# Tuning a minibinder along a strand of a Pseudomonas maltotetraohydrolase

The surface covered by this binder centers on a β-strand of glucan 1,4-alpha-maltotetraohydrolase from Pseudomonas. The strand offers backbone hydrogen bonds and carries a tryptophan and a tyrosine, with a loop phenylalanine nearby. Structures and binding changes here come from computer prediction rather than experiment.

Target sequence: MNRISYLLPLSVLLMAILPANGYAGATWTYSLPVNFRCDNGVTTMGYSVYVEGNTKELGNDKAAEAFKLTPSAYPSWTGKVTFLNLKPDDVVTWKCIIRNETNPGDVKDEGPENNVTLSFKSTPQATASF

Starting binder, 74 residues: DDPPIIRIDIRGIGIVDIYVDENGNVEVTRNDYEDVPGVDEEIMDMFEKHKQELKDYGMADETIEKIRELLKAV

Predicted complex (target, then binder):
Amino acid sequence: MNRISYLLPLSVLLMAILPANGYAGATWTYSLPVNFRCDNGVTTMGYSVYVEGNTKELGNDKAAEAFKLTPSAYPSWTGKVTFLNLKPDDVVTWKCIIRNETNPGDVKDEGPENNVTLSFKSTPQATASF
Amino acid sequence: DDPPIIRIDIRGIGIVDIYVDENGNVEVTRNDYEDVPGVDEEIMDMFEKHKQELKDYGMADETIEKIRELLKAV
């Protein structure tokens, strides 16, 4: 006996006939990029510059989960991060760190804490120095 | 390639992606998984719900109008 099936199909059929108010199961999301640059990132063998910050993409304030930058005209380091599930005008806190590439708990240096405001009009340039 | 700046995801039915470049050029793509009545209206309802939000975040009125026109066309 499929007693569940004839009760459940009636409810499902009503939802299919009367579409939701446009909000049921629908989402609207932003993708918000930032160009990061950390200047004066002088490292020794096995260390790189990372961005640590208060979002998932920046490691939720955990150095071990930070976003690794690329040396672009050393000792400047750059990377582009796209933030998801955030909104324009949201403020992200971040800092430059020097961290061991294979021992994530080994942090040699940290720059000052900074803010960057997210935007879809242009890609923010988030720059700091050690 | 950059991701869409806005994604409208109608769960289980379709996805609309909206791309805006730094010059204000707009592209819209649409991919539906299912043919369900009322999807076009739901897409436009989602846009209208967030239109003022886009303006408040500083999107140019011209760009917002381009998005509206392209959403009607897909």

The binder's first strand pairs with the backbone of target T27, T29 and S31, while its first helix covers target W28, Y30 and F120. Each variant is built from, and compared with, the best design so far, called the template.

## Variant 1: P4V, D9V

In the binder's first strand, P4 makes a backbone hydrogen bond to target S31, and D9 pairs with target T27. Swapping both for valine leaves predicted binding about the same, and the template stands. V4 rests against target L32 and F120 and V9 keeps its pairing, but binder P3 leaves target S31, so gains and losses may cancel.

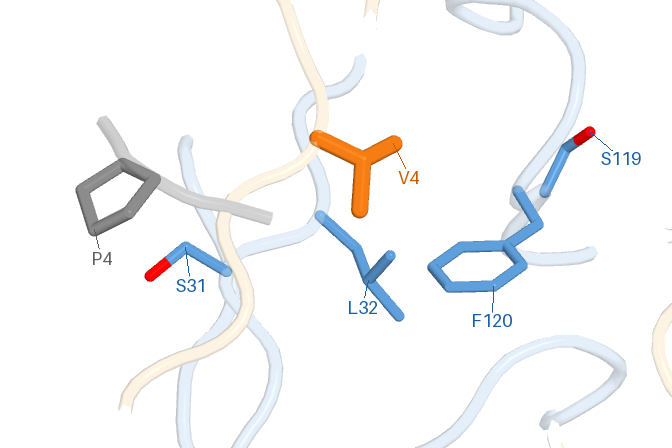
P4V near target S31, L32 and F120, with the old binder overlaid on the new pose, the old side chain gray, the new one orange and target residues blue. Here and below, any dashes link polar atoms that lie close in one sampled model; the description keeps to bonds found in a majority of the models.

## Variant 2: M46D, H50Y, D56H

Along the binder's first helix, M46 covers target A26, T27 and W28, H50 meets target W28, and D56 has no lasting partner. These swaps are predicted to impair binding and are dropped. Y50 retains target W28, but D46 only grazes it and binder L54 loses it; H56 brushes target D89. A carboxylate is probably a poor substitute for methionine against an aromatic ring.

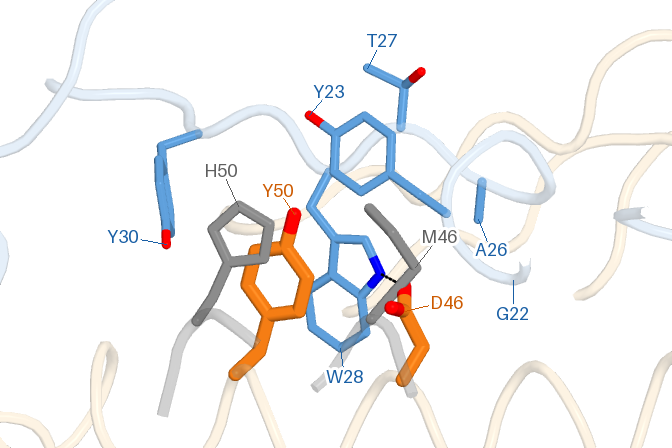
M46D and H50Y beside target A26, T27, W28 and Y30.

## Variant 3: I6F, H50V, G58A

Binder I6 lies against target W28 and Y30, H50 also meets target W28, and loop residue G58 skims target K121. The calculation strongly disfavors this variant, so the template stays. F6 holds only target Y30, whereas V50 and A58 keep the old contacts. The rigid phenyl ring may fit poorly where isoleucine bridges both aromatics.

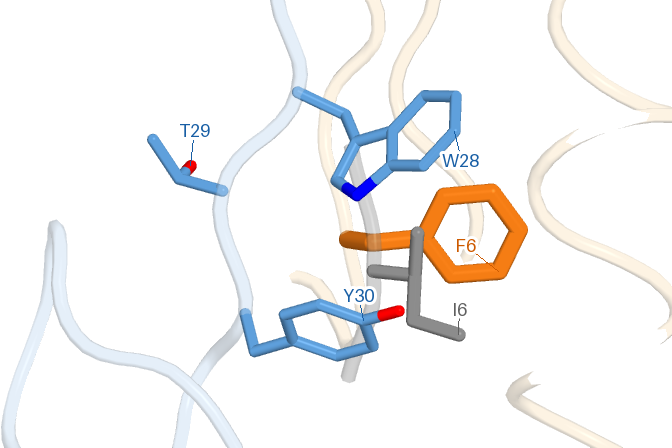
I6F beside target W28, T29 and Y30.

## Variant 4: P3I, M46I, E69K

Binder P3 touches target S31, M46 spans target A26 through W28, and E69, in the second helix, is off the interface. Affinity is expected to change little, and the swaps are not kept. I46 preserves the methionine's contacts, suggesting that isoleucine can substitute. I3 reaches target T82 and binder I5 gains target F120, but binder D2 loses its salt bridge to target K80.

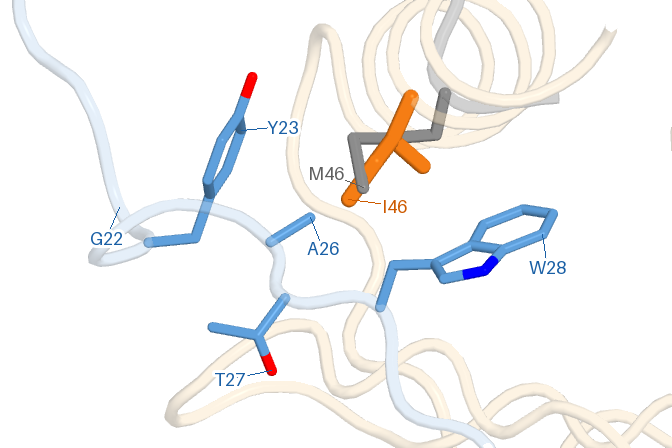
M46I beside target A26, T27 and W28.

## Variant 5: M46V, L54I, M59S

Binder M46 covers target A26 through W28, helix residue L54 sits among target W28, Y30 and F120, and loop residue M59 meets target F120. The swaps are expected to reduce affinity and are discarded. The binder repositions: V46 disengages, I54 and S59 make only glancing contacts, and binder I6 and V20 reach target F120. Shortening and reshaping these side chains probably loosens the helix's hold.

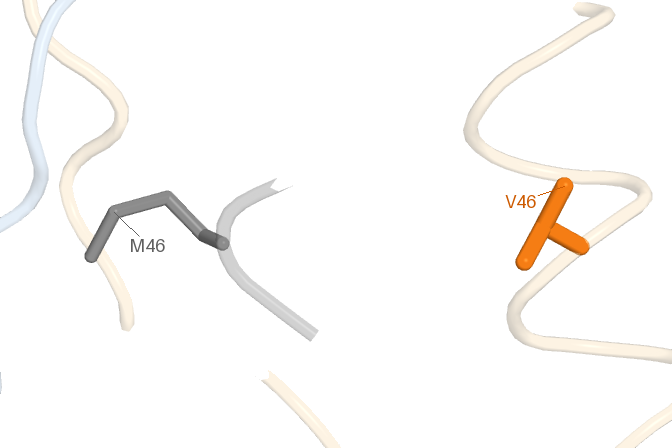
M46V, with the old binder overlaid on the new pose and no target residue near enough to draw.

## Variant 6: I6T, R7P, K49R

Binder I6 contacts target W28 and Y30, R7 pairs with target T29, and helix residue K49 lacks a steady partner. This combination is expected to hurt, leaving the template unchanged. The strand slips by two residues, with binder P7 now opposite target S31 and binder D9 opposite target T29. Proline has no amide hydrogen to donate, which plausibly upsets the original pairing.

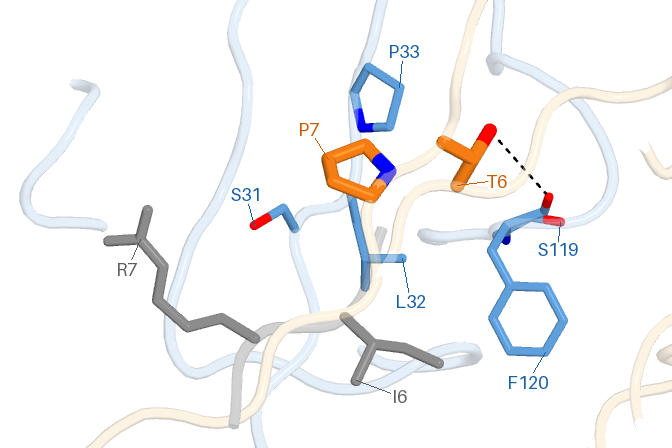
I6T and R7P near target S31, L32 and F120, with the old binder overlaid on the new pose.

## Variant 7: P3V, P4V, D9V

Binder P3 and P4 both engage target S31, and D9 pairs with target T27. Valine at all three is predicted to improve binding, and this variant becomes the template. V4 settles against target L32 and F120, V9 stays paired, and V3 lightly touches target S31 and P33. Only P3V separates this design from variant 1, so it makes the difference in this background. Removing both prolines may permit a more regular strand.

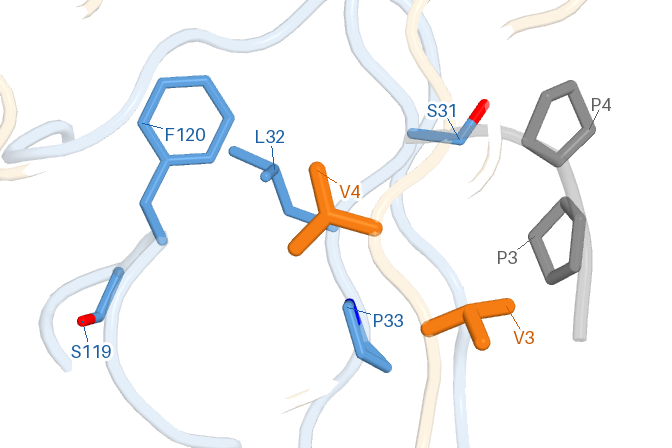
P3V and P4V near target S31, L32, P33 and F120, with the old binder overlaid on the new pose.

## Variant 8: D2M, V4L, V9L

Near the binder's N-terminus, D2 forms a salt bridge with target K80 and V4 contacts target L32 and F120; V9 pairs with target T27. The swaps are predicted to diminish binding sharply and are rejected. M2 finds no partner, L9 stays paired, and L4 trades its hydrophobic neighbors for target S31. Leucine may fit that site poorly, though the lost salt bridge could also matter.

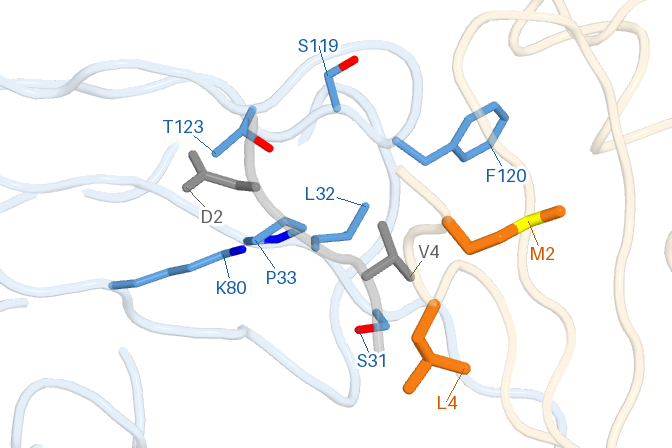
D2M and V4L with target S31, L32, K80 and F120.

## Variant 9: D2Y, I13V

Binder D2 pairs its charge with target K80, and I13, in the second strand, leans on target Y23. The calculation favors these swaps, and both enter the template. V13 keeps target Y23, while Y2 gives up the salt bridge and merely grazes target P33 and T123. These contacts do not explain the gain.

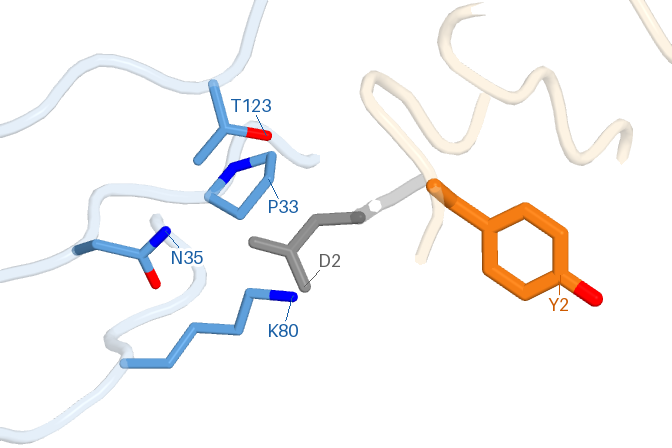
D2Y with target P33, K80 and T123.

## Variant 10: V4P, V13I

In this template, binder V4 nestles among target Y30, L32 and F120, and V13 touches target Y23. Restoring the starting residues is expected to reduce affinity greatly, so both valines stay. P4 retains only target F120 and I13 disengages, although binder R11 gains a backbone bond to target G25. Lost packing at position 4 is a likely cause, but the swaps are not tested separately.

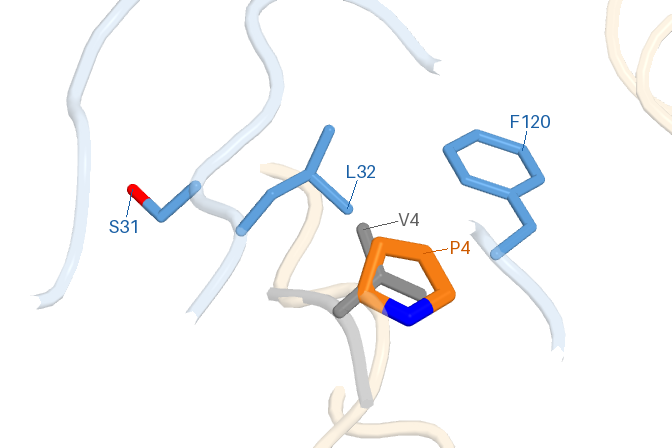
V4P near target S31, L32 and F120, with the old binder overlaid on the new pose.

## Variant 11: R7Y, M46L, E53V

Binder R7 pairs with target T29, M46 covers target A26 through W28, and helix residue E53 hydrogen-bonds to target Y30. The variant is disfavored by the calculation and set aside. Y7 stays paired and adds target S31, but L46 holds only target W28, V53 cannot supply the hydrogen bond, and binder Y57 leaves target Y30. The helix's losses seem to outweigh the strand's gain.

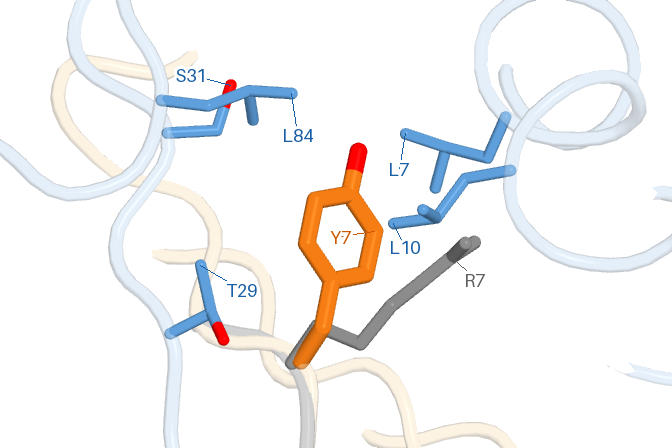
R7Y near target T29 and S31, with the old binder overlaid on the new pose.

## Variant 12: V3I, V4L, Y57D

Binder V3 now contacts target F120 and S122, V4 meets target Y30, L32 and F120, and helix residue Y57 covers target Y30, P88 and F120. The swaps are predicted to impair binding severely, and none is kept. In an altered pose, I3 moves to target P33 and L4 again turns to target S31. D57 loses target Y30 and sits near target D89, where like charges probably repel.

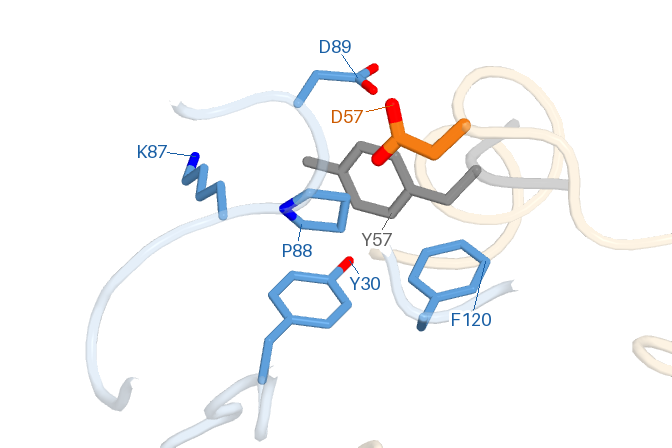
Y57D among target Y30, P88, D89 and F120.

## Variant 13: I5V, V9G, I10M

In the binder's first strand, I5 and V9 pair with target S31 and T27, respectively, and I10 touches target Y23. Together the swaps are expected to enhance affinity, giving a new template. All three positions keep their partners, while binder E22 gains target S122 and binder E42 gains target A26. The binder may sit more snugly, but no single swap can be credited.

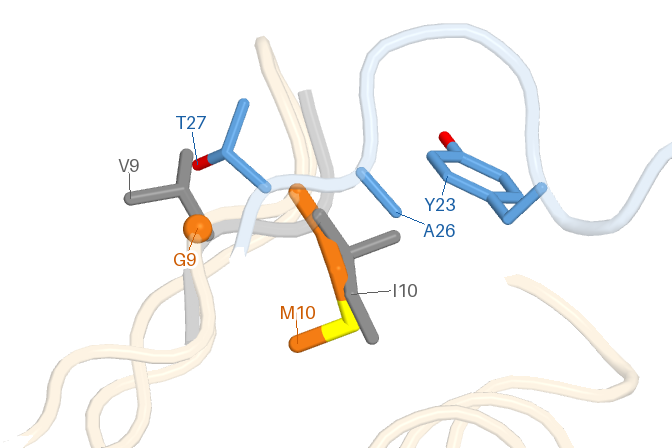
V9G and I10M beside target Y23, A26 and T27.

## Variant 14: V4Y, I8V, E42D

Binder V4 contacts target Y30, L32 and F120, strand residue I8 meets target W28, and helix residue E42 touches target Y23 and A26. This set is expected to hurt considerably and is not adopted. V8 keeps its contact, but Y4 loses target Y30, D42 loses target A26, and a salt bridge from binder D1 to target K80 disappears. Tyrosine may be too bulky for the valine's niche.

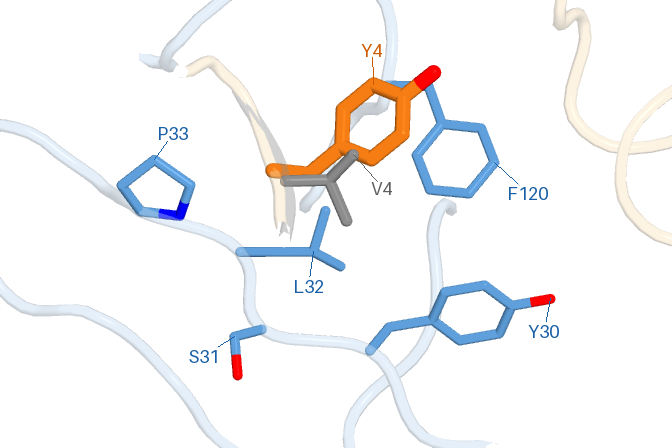
V4Y among target Y30, L32 and F120.

## Variant 15: I6R, R7S

Binder I6 bridges target W28 and Y30, and R7 pairs with target T29. The calculation heavily disfavors the swaps, and the template holds. Both new residues only skim the target strand, the backbone pairing at position 7 is lost, and binder V4 leaves target Y30 and L32. A long, charged side chain in this hydrophobic site probably pries the strands apart.

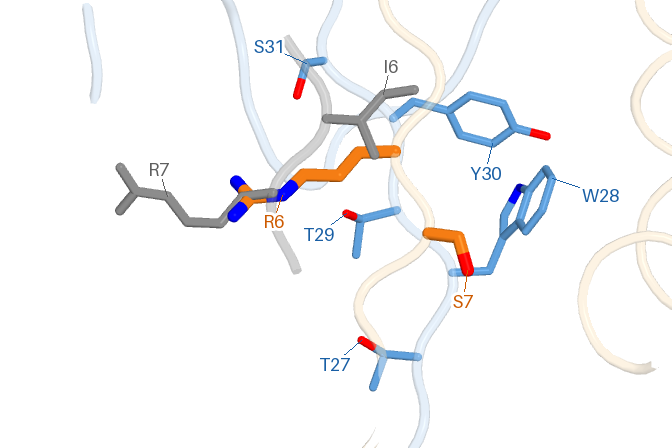
I6R and R7S along target T27 through S31.

## Variant 16: V3I, V4Y

Binder V3 rests on target F120 and S122, and V4 on target Y30, L32 and F120. Enlarging both is predicted to diminish binding steeply, so the valines remain. Y4 again loses target Y30, and binder I3 and M59 both lack contact with target F120. Together with variant 14, this suggests crowding by the tyrosine.

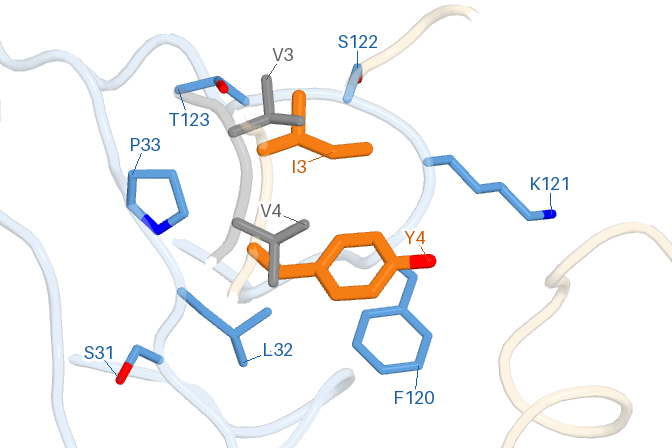
V3I and V4Y near target L32, F120 and S122.

## The resulting design

Variant 13 is the best overall, and the calculation strongly favors it over the start, with a confidently predicted interface. It carries D2Y, P3V, P4V, I5V, D9G, I10M and I13V.

Final binder: DYVVVIRIGMRGVGIVDIYVDENGNVEVTRNDYEDVPGVDEEIMDMFEKHKQELKDYGMADETIEKIRELLKAV

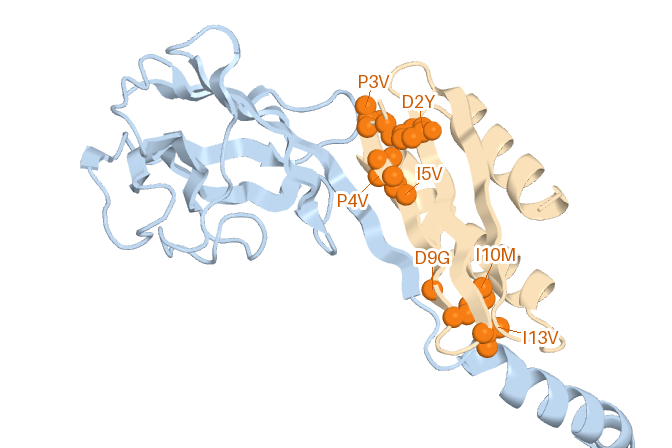
The final complex, with the target pale blue, the binder pale orange and side chains that differ from the start as orange spheres.

## What this target wants

The predictions favor a binder strand whose positions 5, 7 and 9 pair with target S31, T29 and T27. They favor valine at binder positions 3 and 4, near target F120, and isoleucine at 6, across target W28 and Y30. Nonpolar side chains at binder positions 10 and 13 cover target Y23.

On and beside the helix, the preferred arrangement has methionine or isoleucine at binder position 46 over target W28, binder L54, Y57 and M59 around target F120, and binder E53 hydrogen-bonded to target Y30.

Because the swaps come in groups, individual cautions are inferences. The predictions argue against proline, leucine or tyrosine at binder position 4, aromatic or polar residues at 6, proline at 7, short side chains at 46, and a negative charge at 57, close to target D89.